User: The target is a metal-binding protein from Rhodobacterales: MWTDQTHFYAATDCKYLGRPCPAAERMIAKLAEAMTKAKPLTQEDFEITGTTALDGCPRNCPAQFAASHDRIRLYCGVGEEAPREGLDRFADAILSRDGTGFAASKLDTRPCALMEALPKTAAARQAEQMLAL

The starting design is a 90-residue minibinder: QRIKKLRIRFGKNVSPKKLRRVLREKFGFYVEDSDDPRKPKNKSAPYAYLSGGIVILVGSGSSDTLNPSDYFKNEDFISDFISELVKELQ

Here is the predicted structure of the unmutated complex.
Amino acid sequence: MWTDQTHFYAATDCKYLGRPCPAAERMIAKLAEAMTKAKPLTQEDFEITGTTALDGCPRNCPAQFAASHDRIRLYCGVGEEAPREGLDRFADAILSRDGTGFAASKLDTRPCALMEALPKTAAARQAEQMLAL
Amino acid sequence: QRIKKLRIRFGKNVSPKKLRRVLREKFGFYVEDSDDPRKPKNKSAPYAYLSGGIVILVGSGSSDTLNPSDYFKNEDFISDFISELVKELQ
């Protein structure tokens, strides 16, 4: 888990690398930047979704992403065909702390890695700036 | 990062006429009213498919990378493109 000025980030290890994927980290940071710039100019239901190749991944993995003002997710090793609802259930199970979604994550097609970015509140950003003094 | 396909939901406050004009005139997309993206006929330019407040952007022909115009060729495409697009729709 790591942060920047705008988001908290969580990642699984990539099952092929044995650690978080640097290419996926770069991609989710760019999505977070995009959503931050868009927020003052867009409605609350603004969303971008799509597919990309992860340049710099040794396996050149495809990835699916979904970004809203509330949450950004990046699913590595899956293409356009993977249904968003199943991917979201898988992510809920993996990122849940109490395991309530674990049974729902038993899908045939699984991402090789998962990343999530959650926007910081204004209070959390202010607290971090004060601690940096 | 090479974006293959990008779907954007703008919400109810975006004019379809303005969105079509901006995508075509500012960004150089071939624009089609459809909720079912098709393989572009023109291999030298990317397509935008509009339906309601939703845009689906796909690359030209045999390319699986978005390349909307010469002004937009860089590795930071997603952040710069989204920022410029939403500004133009104000």
């Amino acid at each position: 888990m790591w942060t920047d000025q705008t988001h908290f980030y969580a990642a699984t290890d990539c099952k092929y690398l044995g650690r978080p994927c640097p290419a996926a980290e770069r991609m989710i940071a760019k999505l977070a930047e995009a959503m931050t710039k868009a927020k003052p100019l867009t409605q609350e239901d603004f969303e971008i979704t799509g597919t990309t190749a992860l340049d710099g991944c040794p396996r050149n993995c495809p990835a699916q992403f979904a970004a809203s003002h509330d949450r950004i997710r990046l699913y590595c090793g899956v293409g356009e065909e993977a249904p968003r609802e199943g991917l979201d259930r898988f992510a809920d199970a993996i990122l849940s702390r109490d395991g309530t979604g674990f049974a729902a994550s038993k899908l045939d097609t699984r991402p090789c890695a998962l990343m999530e970015a959650l926007p910081k509140t204004a209070a959390a950003r202010q607290a971090e700036q004060m601690l940096a003094l | 990062q090479r974006i293959k396909k990008l779907r954007i939901r703008f919400g109810k406050n975006v004019s379809p006429k303005k969105l079509r004009r901006v995508l075509r005139e500012k960004f150089g997309f071939y624009v089609e009213d459809s909720d079912d993206p098709r393989k572009p006929k023109n291999k030298s330019a990317p397509y935008a498919y509009l339906s309601g407040g939703i845009v689906i952007l796909v690359g030209s022909g045999s390319s699986d990378t978005l390349n909307p115009s010469d002004y937009f060729k860089n590795e930071d495409f997603i952040s710069d493109f989204i920022s410029e697009l939403v500004k133009e729709l104000q």

Where does it sit?

Reply: Every structure and outcome here is computed rather than measured. The binder's first strand, residues 2 to 9, pairs with the target strand from E47 to A53. Its second helix lies along the target helix bearing K30, E33, A34 and K37. Between them, nonpolar binder side chains cover target F46, I48 and F65.

User: Taking the start as the running best, would Q1E, K4G and S79D leave binding unaffected?

Reply: No, predicted binding drops sharply. Binder E1 loses target M27, and G4 loses the backbone pairing with target T51, perhaps because glycine supports strands poorly. On the helix, D79 trades serine's hydrogen bonds for a salt bridge to target K37, but sits near the like-charged E33. Any of these could contribute.

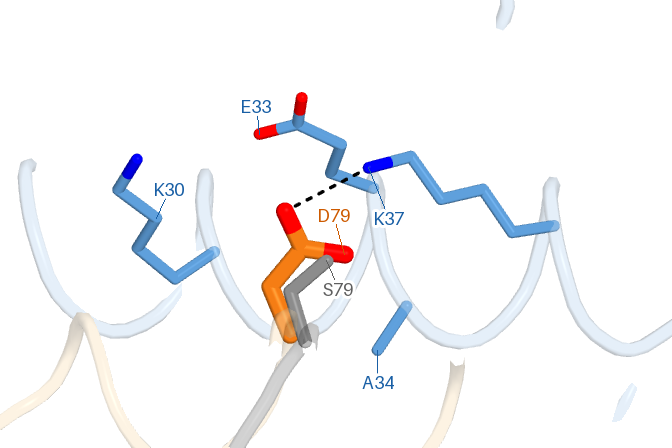
S79D is shown with the old side chain gray, the new one orange, and target K30, E33, A34 and K37 blue. Only one of the repeated predictions is pictured each time, with dashes for its possible hydrogen bonds; some don't hold up in repeat predictions, and the text doesn't count them.

User: Is N13E with I82M affinity-enhancing, reducing or neutral?

Reply: Affinity-reducing, as modelled. Binder loop residue 13 lets go of target Q43. On the helix, M82 reaches target A38 but leaves I48, and binder V86 loses much of its packing. Flexible methionine may fit this space less well than branched isoleucine.

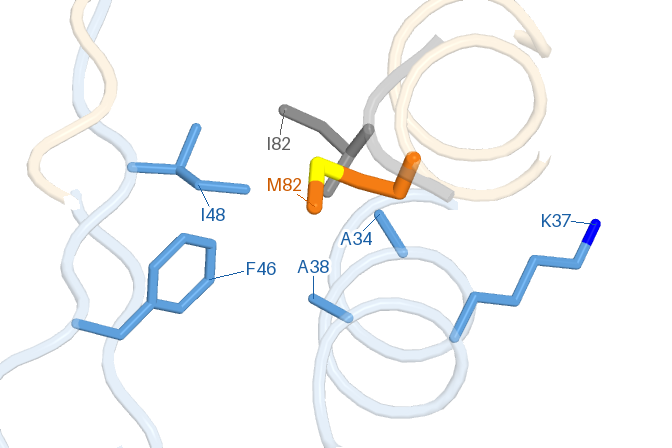
I82M is shown with target A34, A38, F46 and I48.

User: What is the net effect of I78F, S79N and D80N?

Reply: Essentially none is predicted, so the start remains the running best. Binder F78 exchanges target K30 and I48 for L31, A34 and F65. N79 still hydrogen-bonds to target E33, but neither it nor N80 holds target K37. New nonpolar packing may offset the lost contacts.

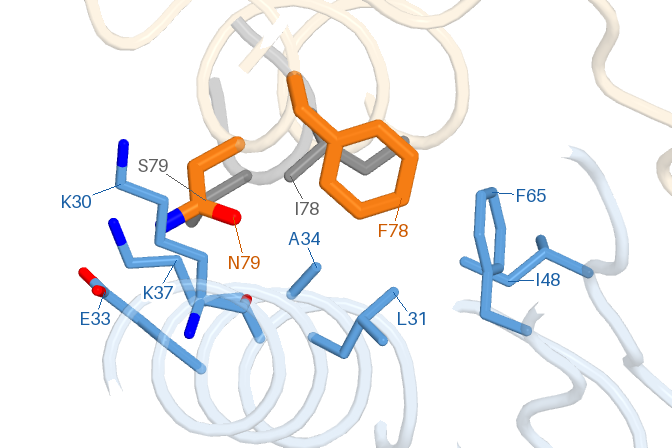
I78F and S79N appear with target K30, L31, E33, K37, I48 and F65.

User: Would K4D with F10E be a gain or a loss?

Reply: A predicted loss. Binder D4 keeps the backbone pairing with target T51. In the loop, E10 still touches target F46 and adds a hydrogen bond to the Q43 backbone, but brings its charge near target D45. An acid plausibly suits this spot less than an aromatic ring.

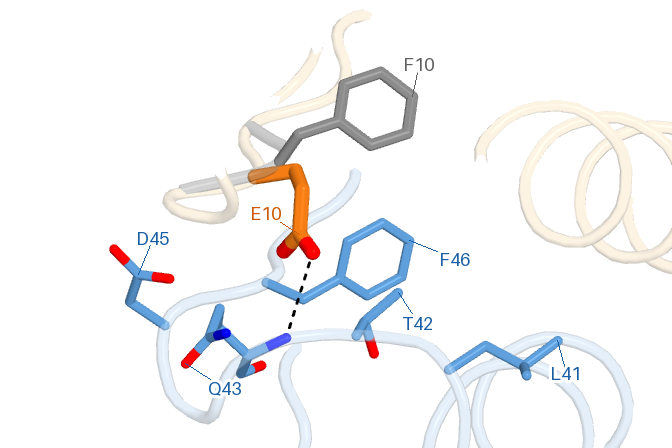
F10E is shown with target T42, Q43, D45 and F46.

User: Is the mutant with R2V, K5Q and I82W an upgrade?

Reply: No, it is a large predicted downgrade, and the binder cannot be placed reliably. Binder I82 fits against target A34, F46 and I48, where tryptophan may be too bulky, and K5Q removes the charge that pairs with target E80. Without a dependable structure, these remain guesses.

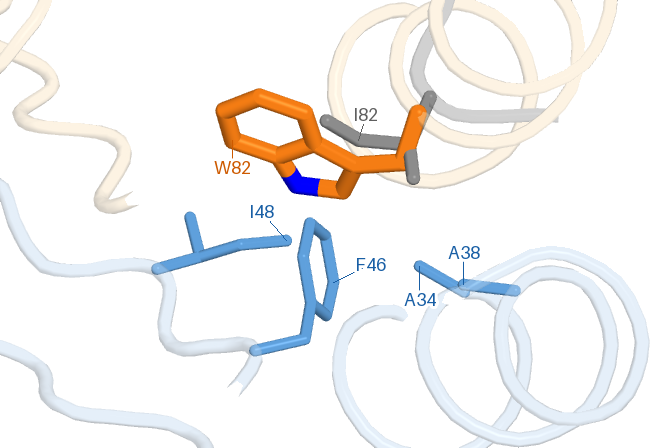
I82W is shown with target A34, A38, F46 and I48.

User: Is binding impaired by K5Y, K12R and V58R?

Reply: Not at all; predicted binding improves, and this mutant becomes the running best. Binder Y5 keeps the backbone pairing with target T51 and lays its ring against G50 and E80. Lysine's salt bridge to target E80 goes, but R58, on the binder's fourth strand, supplies one where valine made no steady contact. Loop residue R12 only grazes target Q43. Positions 5 and 58 seem to divide packing and charge pairing between them, though no replacement is isolated.

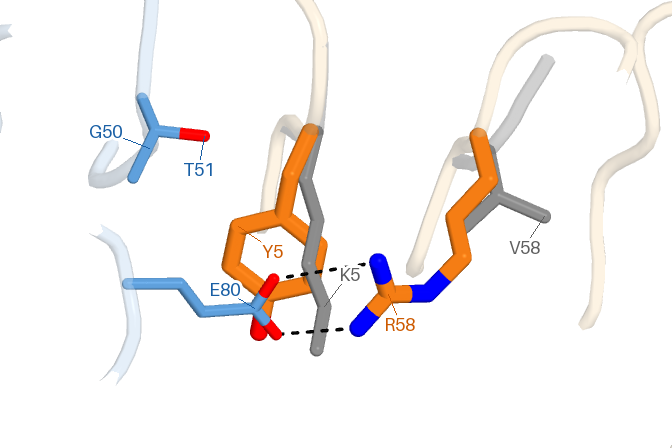
K5Y and V58R appear with target G50, T51 and E80.

User: Would adding R2K and L6F leave binding unaffected?

Reply: No, computed binding falls steeply. Binder K2 keeps the backbone bonds to target T52 and A53, while F6 touches target I48 as well as F65. Binder I78 loses I48, so the ring may crowd the space between strand and helix. The contacts hardly explain so large a drop.

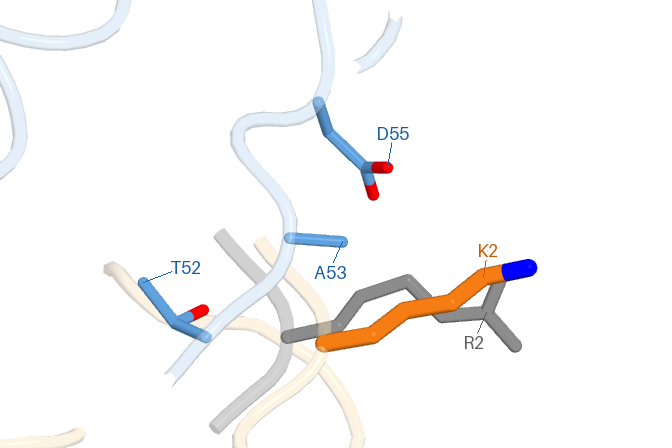
R2K is shown with target T52, A53 and D55.

User: How would you categorise I3Y, L6F and Q90R for affinity?

Reply: Strongly affinity-reducing in the prediction. Binder residue 3 leaves target F65 for E80, giving up a nonpolar contact, while binder F6 stays on F65. At the helix end, R90 still touches target L41 but loses the hydrogen bond to its backbone. Larger rings may fit poorly on this face of the strand.

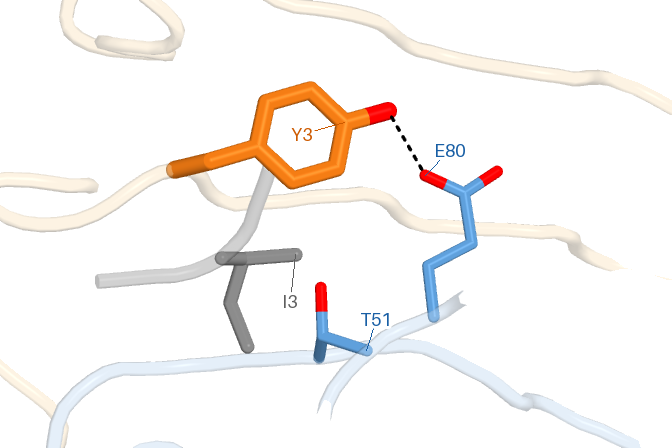
I3Y is shown with target T51 and E80, the old binder laid onto the new pose.

User: What is the net effect of Y5W, I78V and S83F?

Reply: A net loss in modelled binding. Binder W5 keeps target E80 but loses G50, and binder R58 loses its salt bridge. The shorter V78 retains target K30 without reaching L31 or I48. F83 adds contact with target L41, apparently too little to compensate.

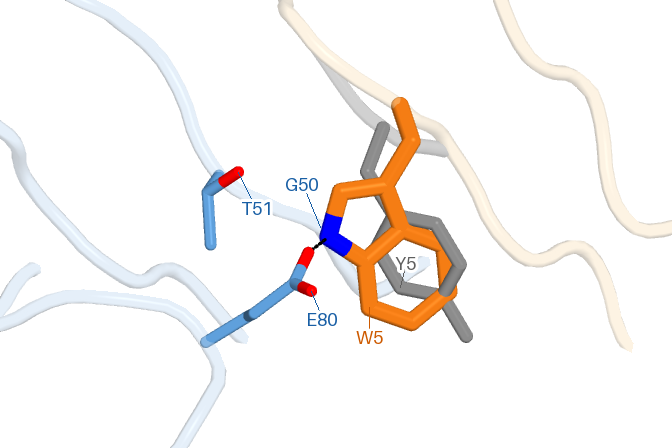
Y5W is shown with target G50, T51 and E80.

User: Would L6F, I8T and K87N be a gain or a loss?

Reply: A large predicted loss, with the binder shifting position. Its I8 rests on target F46 and I48, which the smaller, polar threonine only brushes. Binder N87 loses target L41, while F6 adds target I48. Every mutant carrying L6F fares much worse, which makes it suspect, although it never appears alone.

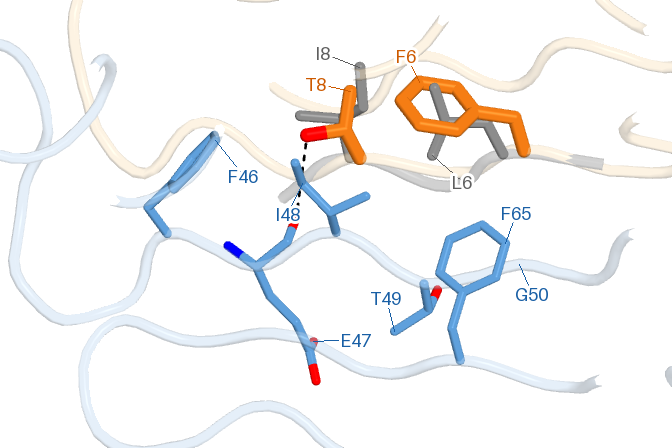
L6F and I8T appear with target F46, E47, I48 and F65.

User: Are R12Y, E75A and I78L an upgrade over the running best?

Reply: No, a predicted downgrade. Binder positions 12 and 75 have little contact to lose. L78 keeps target L31 but leaves K30 and I48, and binder I82 loses I48 too. Leucine matches isoleucine in size, so side-chain shape may matter here.

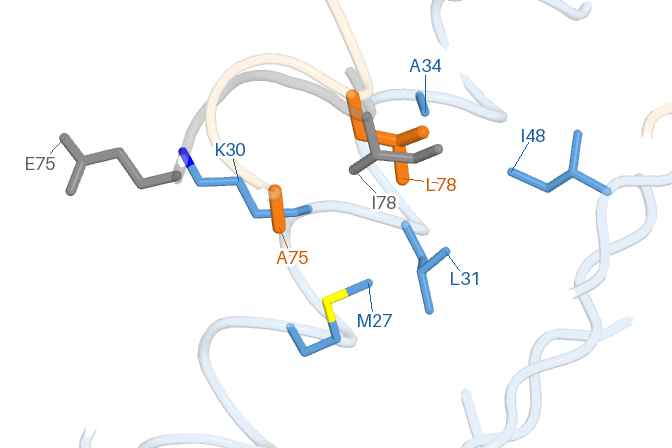
I78L and E75A appear with target K30, L31 and I48.

User: Is binding impaired by I3D, R7L and E75Q?

Reply: Yes, severely, according to the prediction. Binder D3 loses target F65, and the neighbouring Q1 and R2 lose backbone bonds to target D55 and T52. A charge facing a nonpolar patch probably loosens this end of the strand. Binder L7 preserves the pairing with target T49, and Q75 gains target M27.

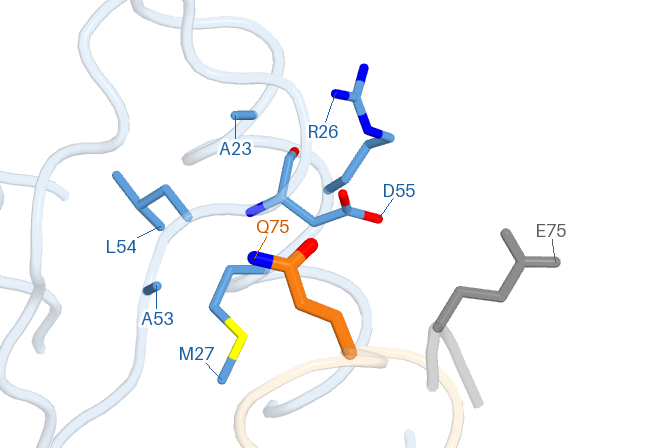
E75Q is shown with target A23, R26 and M27.

User: Is it true that Q1H with V86E would leave binding unaffected?

Reply: No, binding is expected to drop. Binder H1 trades target M27 for A23, L54 and more contact with D55. On the helix, however, E86 keeps only target L41, losing valine's contacts with A38, T42 and F46. That largely nonpolar pocket seems ill suited to a carboxylate.

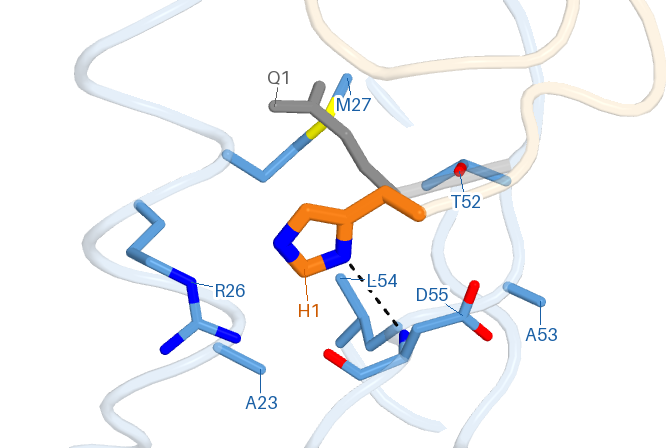
Q1H is shown with target A23, M27, L54 and D55.

User: Is I3F with Y5R affinity-enhancing, reducing or neutral?

Reply: Affinity-reducing, as computed. Binder F3 keeps target F65 and adds M27 and T52. R5 forms a salt bridge with target E80, but tyrosine's contact with target G50 disappears, as does the bridge from binder R58. The arginines may be competing for the same partner.

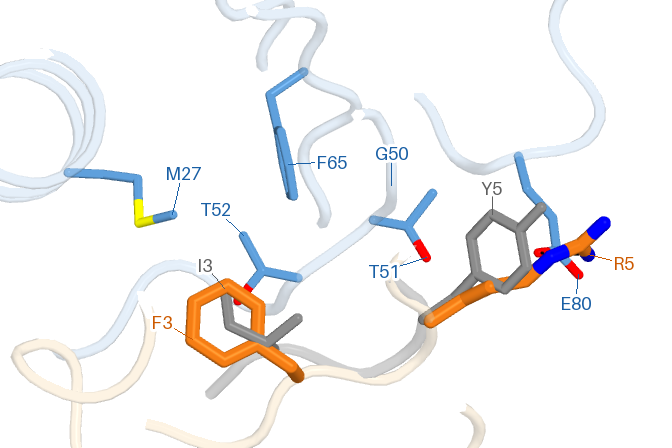
Y5R and I3F appear with target M27, G50, T52, F65 and E80.

User: What is the net effect of R2S with N74P?

Reply: A net gain in predicted binding, and both replacements enter the running best. Binder S2 keeps the backbone bonds to target T52 and A53 and now hydrogen-bonds to D55 through both backbone and hydroxyl. Binder P74, like the asparagine before it, makes no lasting target contact, though proline might steady the start of the helix. Either replacement could be responsible.

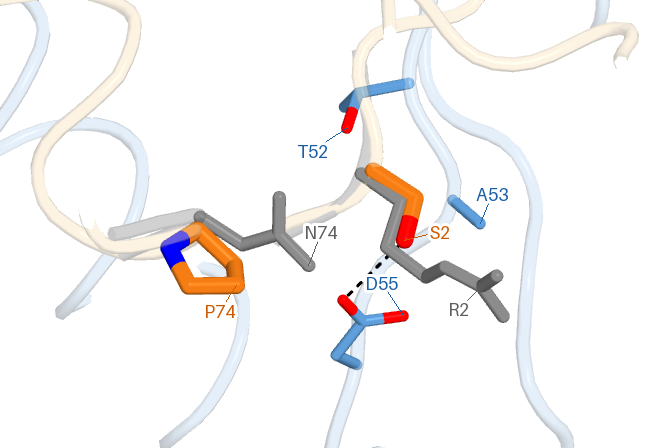
R2S and N74P appear with target T52, A53 and D55.

User: Would I78F, D80S and K87R be a gain or a loss?

Reply: A modelled loss. Binder F78 gains target L31, A34 and F65 but leaves I48, and binder I3 loses F65. D80S removes a salt bridge to target K37, and binder D76 loses its bridge to target K30. R87, like lysine, only skims target L41. Since I78F also occurs in a neutral mutant, the lost bridges may matter more than the ring itself.

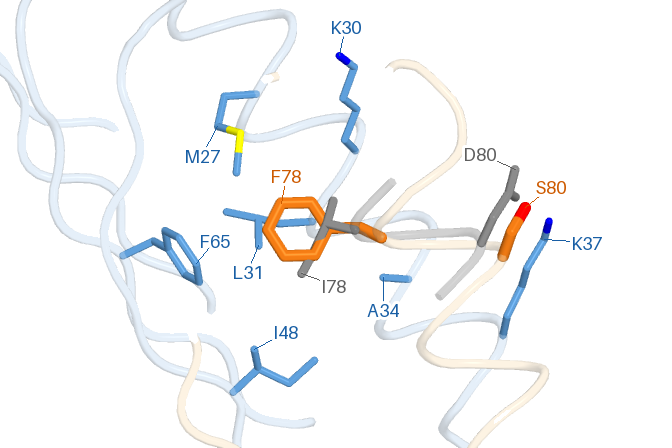
I78F and D80S appear with target K30, L31, K37, I48 and F65.

User: Which design is best overall?

Reply: The predictions favor the one carrying R2S, K5Y, K12R, V58R and N74P, whose interface is confidently modelled: QSIKYLRIRFGRNVSPKKLRRVLREKFGFYVEDSDDPRKPKNKSAPYAYLSGGIVILRGSGSSDTLNPSDYFKPEDFISDFISELVKELQ

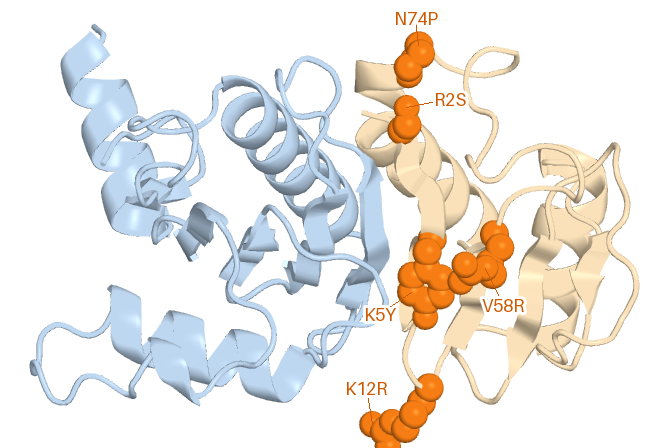
The whole final complex shows the target pale blue, the binder pale orange, and side chains that differ from the start as orange spheres.

User: What does this target want from a binder?

Reply: The predictions favor a strand paired along target E47 to A53, backed by branched nonpolar side chains: binder I3 and L6 on target F65, I8 on target F46 and I48, I78 and I82 on target I48, and V86 among target A38, L41, T42 and F46.

Around that core, the favored design has a small hydrogen-bonding residue at binder position 2 for target D55, and tyrosine at 5 with arginine at 58 for target E80. Binder R7 and R9 pair with target E47, and binder D76 and D80 with target K30 and K37.

The predictions disfavor mutants with acids at binder positions 3, 10, 79 or 86, phenylalanine at 6, glycine at 4, threonine at 8, valine or leucine at 78, and methionine or tryptophan at 82. Because the replacements come in groups, each single-position preference remains an inference.